# Refining a nanobody against Thiofilum CutA

The starting design was a nanobody modelled against the divalent-cation tolerance protein CutA from Thiofilum. Its CDR2 and nearby framework lay against a largely helical patch, while CDR3 reached across to the neighboring strands.

Target sequence: MTANHLILLTSWPDLTAAQQAAKLFVEQHLAACVKLIPQAQSFYIWDNQLEESTETILIIKTTQQQYQALQETLIRIHPYQVPELIGYPASHGLPAYLAWIEQSTQ

Starting nanobody: QVQLAESGGGLVQPGGSLRLSCSASGGDISKYGMGWYRQAPGKQRELVASIYGKEDDFTNYADSVKGRFTISRDNVEKRVYLEMNNLKPEDTAVYYCNAIERYRRYWGQGTQVTVSS

This is the structural model for those sequences.
Amino acid sequence: MTANHLILLTSWPDLTAAQQAAKLFVEQHLAACVKLIPQAQSFYIWDNQLEESTETILIIKTTQQQYQALQETLIRIHPYQVPELIGYPASHGLPAYLAWIEQSTQ
Amino acid sequence: QVQLAESGGGLVQPGGSLRLSCSASGGDISKYGMGWYRQAPGKQRELVASIYGKEDDFTNYADSVKGRFTISRDNVEKRVYLEMNNLKPEDTAVYYCNAIERYRRYWGQGTQVTVSS
């Protein structure tokens, strides 16, 4: 079973660049919608030390068909050497909304 | 580990121009997300411009400086520049160079820019 609609998560170090990335994804039809949540706290182990950073979360609505092009663009523009990018299939959705996602990523 | 030093700040009249330079040592800046931030008295530090990307530059600007400021970098000379044109009194701040290595940030000591008659 292959889901056509994807919800992707990625994090960016600052809101300004995240906004420009979001605009690029939508303008190039790589995503139907990008929602930004600023001021997220990230906790992780780096060099055996507990560290914290502040990031902007991007929630990206897109399709299976656009995933590879979106991933390639993200890798090219993202400031991290290994950017966060995790995807989930949309198991349910309002049919008209799902159709809109498909139409917007053509 | 990368170490950053800013230069080029100063006093300038409204409408004037300045070019800030950030020298980097101890790292290959082509592998860092580079940027300029500024902090005015009583305000929070804010992003002014950033230059990201692995092969091609991905430049981003705060709305307040778009069209007036230009960020660039020279990976061979390990420098990042901020060309500031048509300066306004509200651009008065300490400007900081920033480098991002995944989650860790590195900062310079800052350079003062004052725009006043």

Numbering runs sequentially along each chain and follows no antibody scheme. In CDR2, Tyr52 hydrogen-bonded to target Asp14, and Phe58 sat against target Trp12, Gln20, Ala21 and Ile77. In CDR3, Arg102 and Arg104 both leaned on target Trp46, while Tyr103 met target Tyr44, Glu55 and Tyr80. All structures and binding changes described here were computed, and none was checked by experiment.

## Round 1

Changing the nanobody's Arg102 to Asn and Arg104 to His was predicted to strengthen binding greatly, and both substitutions entered the current lead. Asn102 left target Trp46 and hydrogen-bonded to the backbone of target Gln81 and Val82. His104 replaced salt bridges to target Asp47 and Glu51 with hydrogen bonds to Trp46 and Glu51, still resting on the tryptophan. Shorter polar side chains may fit this surface better, though neither was tested alone.

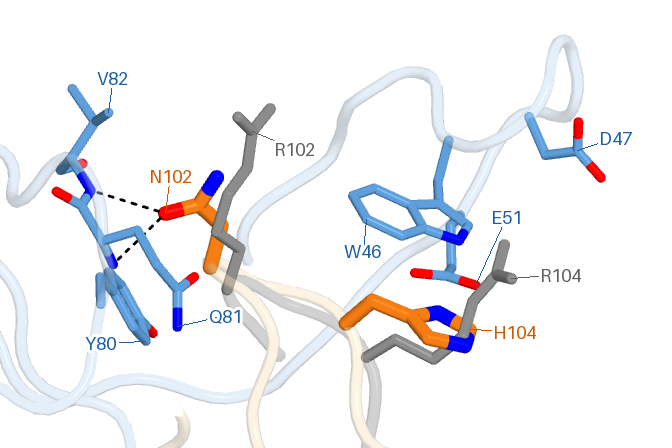
Arg102 to Asn and Arg104 to His, with old side chains gray, new ones orange, and target residues including Trp46, Glu51 and Gln81 blue. In every panel, a dashed line is a polar contact in that particular model; the text counts only contacts that most of the models share.

## Round 2

Gly33 to Leu with Gly53 to Glu was predicted to be very harmful. Leu33 reached target Pro13 and Pro79, but Glu53 found no lasting partner. The nanobody shifted, and its Tyr52 lost the hydrogen bond to target Asp14, suggesting that the added bulk did not fit the original pose.

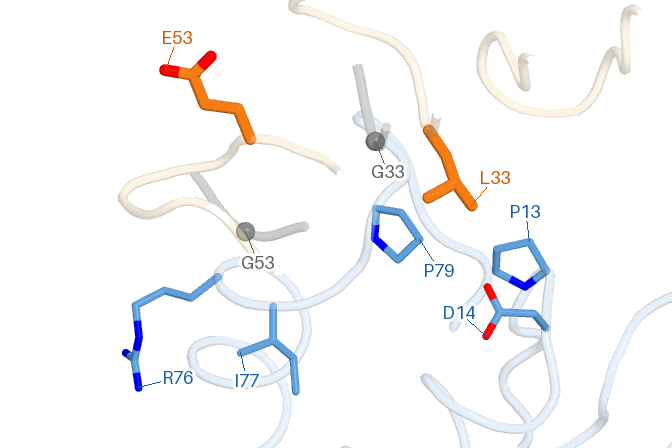
Gly33 to Leu and Gly53 to Glu, with target Pro13, Asp14, Arg76 and Pro79.

## Round 3

Together, Tyr32 to Arg and Tyr52 to Lys were predicted to weaken binding sharply. Arg32 only grazed target Gln81, where the tyrosine had rested. Lys52 bonded to the backbone of target His78, abandoning the ring's contacts with target Asp14 and Ala17. Other nanobody residues picked up Asp14, but three backbone hydrogen bonds disappeared elsewhere, possibly outweighing that gain.

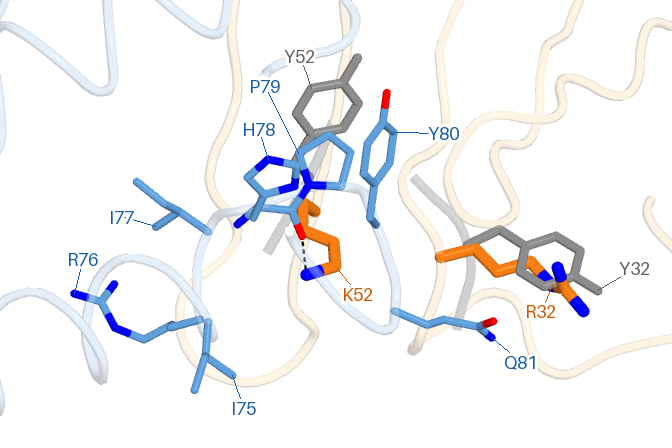
Tyr32 to Arg and Tyr52 to Lys, with target Ile75 through Gln81.

## Round 4

Substituting Gly53 to Ile and His104 to Asn was predicted to weaken binding greatly. The complex could not be modelled reliably, so no new contacts explained the result.

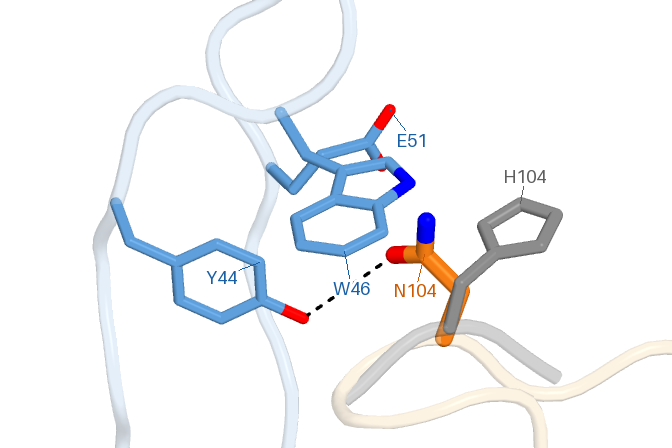
His104 to Asn, with target Tyr44, Trp46 and Glu51.

## Round 5

Gly33 to Asp plus Phe58 to Trp was predicted to be strongly harmful. Asp33 touched target Pro79, while Trp58 kept target Gln20 and Ile77 but lost Trp12 and Ala21. The larger ring may have fitted that patch poorly. The bond from nanobody Tyr52 to target Asp14 also broke again.

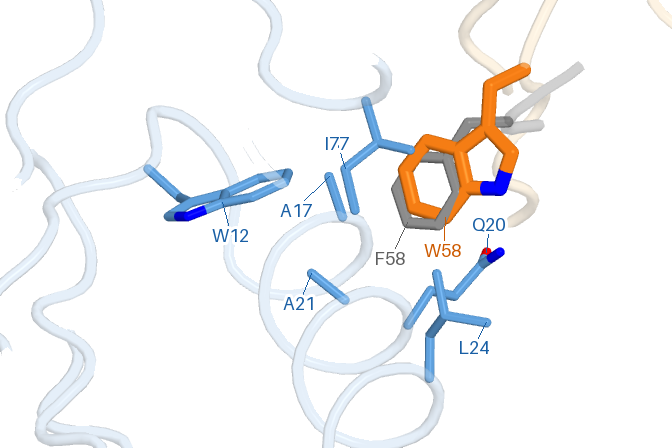
Phe58 to Trp, with target Trp12, Gln20, Ala21 and Ile77.

## Round 6

With Tyr32 to Asn and Gly53 to Ser, binding was predicted to weaken. Asn32 kept little of the ring's contact with target Gln81, and Ser53 merely brushed target Arg76. Nanobody Ile100 also lost its backbone bond to target Gln81, but these small changes offered no clear cause.

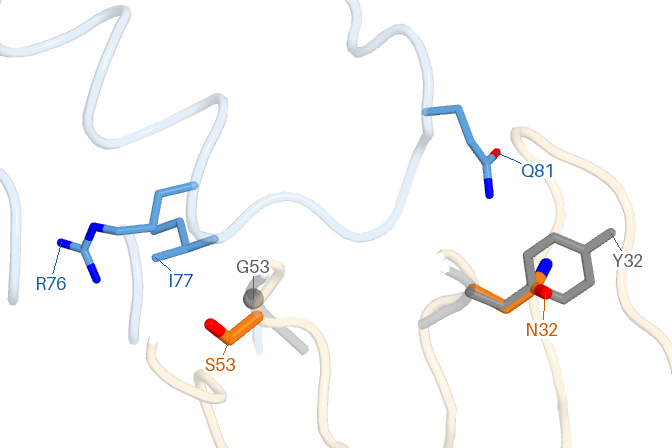
Tyr32 to Asn and Gly53 to Ser, with target Arg76, Ile77 and Gln81.

## Round 7

Tyr103 to Arg, made alone, was predicted to strengthen binding and joined the current lead. Arginine preserved the packing against target Tyr44, Glu55 and Tyr80 and added salt bridges to target Glu55 and Glu84. Its long chain probably stood in for the ring while bringing a positive charge to the two acids.

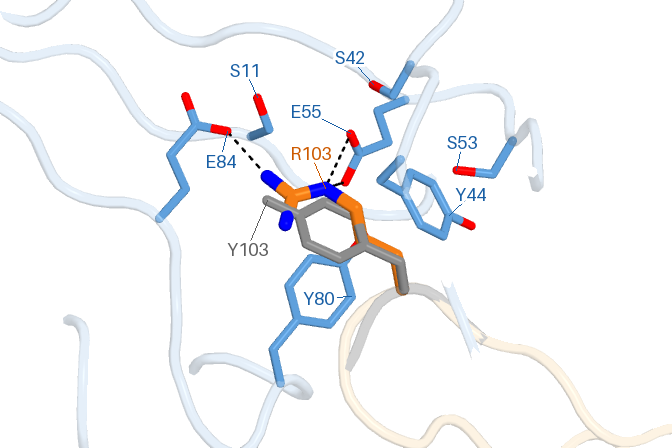
Tyr103 to Arg, with target Tyr44, Glu55, Tyr80 and Glu84.

## Round 8

Combining Asp57 to Tyr with Phe58 to Asn was predicted to be very harmful. Tyr57 gave up a salt bridge to target Arg76 and gained nothing stable. Asn58 kept only a faint touch on target Ile77, leaving the largely nonpolar patch around target Trp12 and Ala21. Either loss could have mattered.

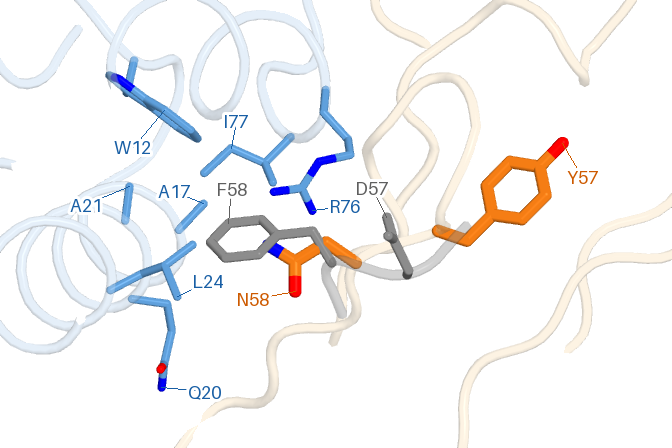
Asp57 to Tyr and Phe58 to Asn, with target Trp12, Ala21, Arg76 and Ile77.

## Round 9

Tyr32 to Leu was predicted to be harmless but brought no gain, so the current lead stood. Contact with target Gln81 faded, and the backbones of nanobody Lys31 and Ile100 stopped bonding to it. Those contacts therefore looked dispensable, which hinted that their loss did not explain round 6.

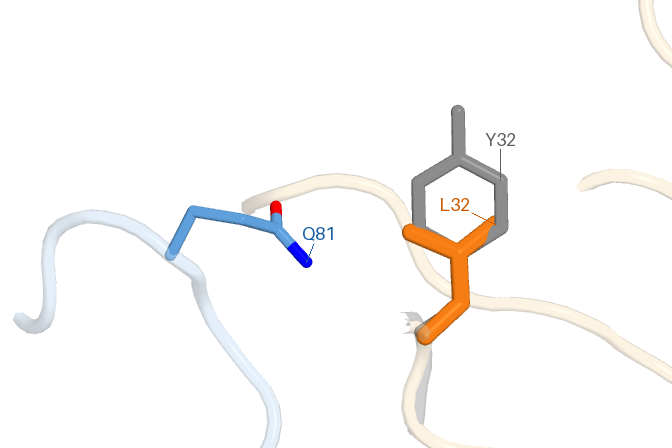
Tyr32 to Leu, with target Gln81.

## Round 10

Thr59 to Gln and Ile100 to Leu were predicted to be helpful as a pair, and both were carried forward. Position 59 only skimmed target Gln20 before and after. Leu100 kept target Pro13 and Tyr80 and added Pro79, while nanobody Asn102 settled against Tyr80 too. Branching farther from the backbone may suit this nonpolar spot, although leucine's effect was not isolated.

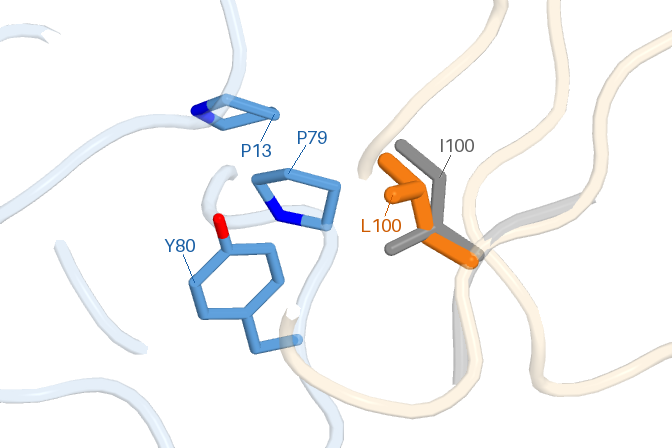
Ile100 to Leu, with target Pro13, Pro79 and Tyr80.

## Round 11

Changing Lys31 to Asn and Arg103 to Ser was predicted to leave binding about the same, and neither was kept. Position 31 still bonded to target Gln81 through its backbone. Ser103 lost both salt bridges but hydrogen-bonded to target Tyr44 and stayed against target Tyr80. Those bonds may have compensated, so a charge at 103 did not appear essential.

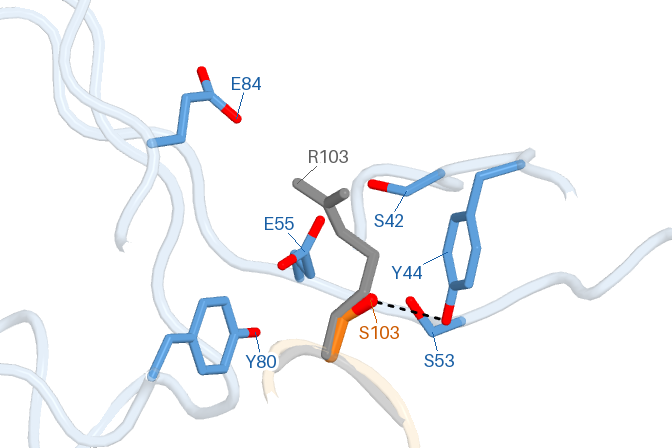
Arg103 to Ser, with target Tyr44, Glu55, Tyr80 and Glu84.

## Round 12

Reverting Leu100 to Ile and His104 to Arg was predicted to weaken binding. Ile100 lost target Pro79, and Arg104 exchanged a hydrogen bond to target Glu51 for salt bridges with target Asp47 and Glu51. As in round 1, the design with those salt bridges fared worse, though a second substitution was involved both times.

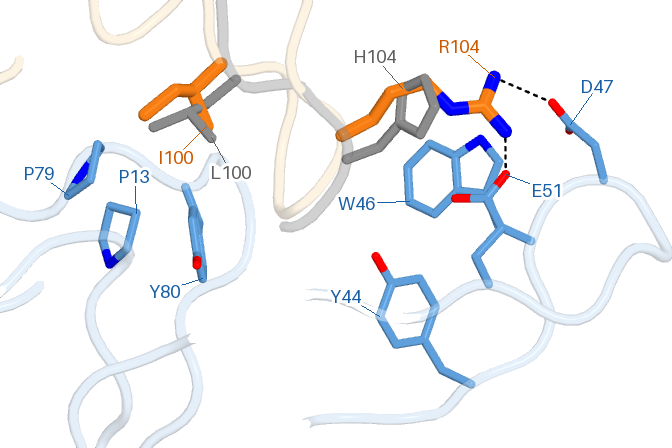
Leu100 to Ile and His104 to Arg, with target Trp46, Asp47, Glu51 and Pro79.

## Round 13

On its own, Phe58 to Tyr was predicted to be harmless, with no advantage over the current lead, which kept Phe58. The ring held the same packing partners, and the residue added hydrogen bonds to the backbone of target Ala17 and Ala21. These may only have repaid the cost of taking a hydroxyl out of water.

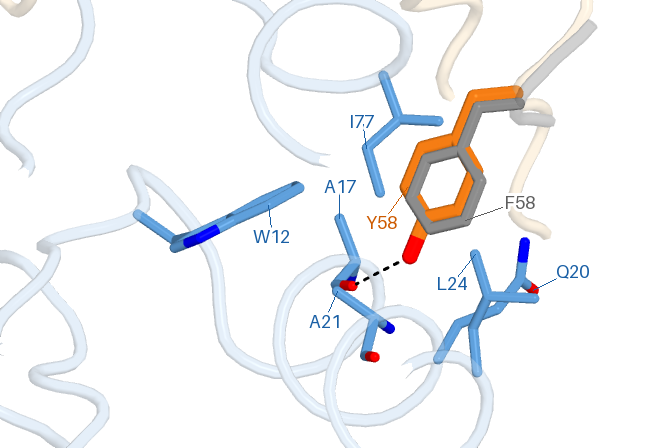
Phe58 to Tyr, with target Trp12, Ala17, Gln20, Ala21 and Ile77.

## Round 14

Gly53 to Ile alongside Arg103 to Lys was predicted to be harmful. Ile53 reached target Pro79 and Gln81, but target Arg76 lost its backbone bond with nanobody Lys54 and its salt bridge with nanobody Asp57. Lys103 paired with target Glu55 but no longer with Glu84. Bulk at 53 may have displaced CDR2, although the lysine could also have contributed.

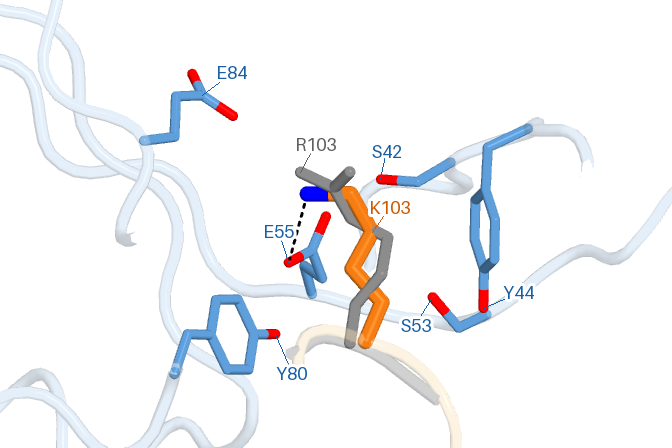
Arg103 to Lys, with target Ser42, Tyr44, Glu55 and Glu84.

## Round 15

Pairing Gly33 to Lys with Arg103 to Lys was predicted to weaken binding severely. Lys103 kept both salt bridges this time, making position 33 the likelier cause. Lys33 formed a salt bridge with target Asp14 but lost the backbone bond that glycine had been making to target Pro79. Nanobody Tyr52 lost its bond to Asp14, as it had in every design that replaced Gly33.

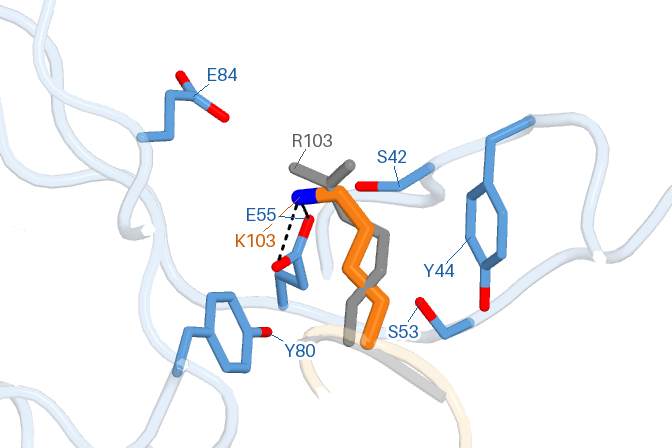
Arg103 to Lys, with target Tyr44, Glu55, Tyr80 and Glu84.

## Round 16

With Gly53 to Asp and Leu100 to Gln, binding was predicted to weaken. Asp53 gained a salt bridge to target Arg76, while Gln100 kept target Pro79 but lost Pro13 and Tyr80. A polar amide was plausibly a poor match for those rings, though losing the glycine may also have mattered.

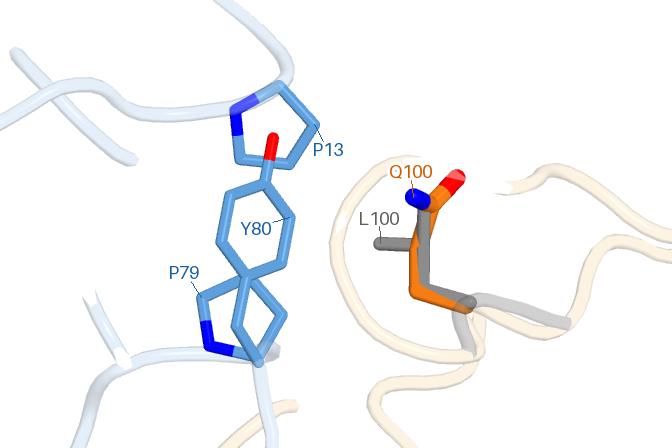
Leu100 to Gln, with target Pro13, Pro79 and Tyr80.

## The final design and what the predictions favor

The best design came from round 10 and was predicted to bind far more strongly than the start. It carried Thr59 to Gln, Ile100 to Leu, Arg102 to Asn, Tyr103 to Arg and Arg104 to His.

Final nanobody: QVQLAESGGGLVQPGGSLRLSCSASGGDISKYGMGWYRQAPGKQRELVASIYGKEDDFQNYADSVKGRFTISRDNVEKRVYLEMNNLKPEDTAVYYCNALENRHRYWGQGTQVTVSS

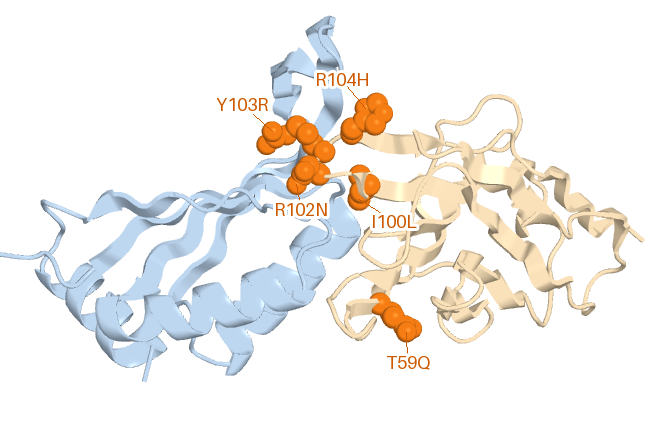
The final complex, with CutA pale blue, the nanobody pale orange, and side chains that differ from the start as orange spheres.

In CDR3, the predictions favor a nonpolar Leu100 against target Pro13, Pro79 and Tyr80, a compact polar Asn102 bonding to the backbone of target Gln81 and Val82, and His104 against target Trp46 and Glu51. Each of these arrived with a second substitution. Only Arg103, facing target Glu55 and Glu84, was a gain on its own, and serine was tolerated there in one pairing.

In CDR2, they favor Phe or Tyr at 58 over target Trp12 and Ala21, Tyr52 bonding to target Asp14, and an acidic Asp57 beside target Arg76. In CDR1, position 32 can take leucine in place of tyrosine.

They argue against Trp or Asn at 58, Gln at 100, and replacing the nanobody's Gly33 or Gly53. These changes were tested only in pairs, but every design lacking either glycine was predicted to bind more weakly, even when the new side chain found contacts of its own.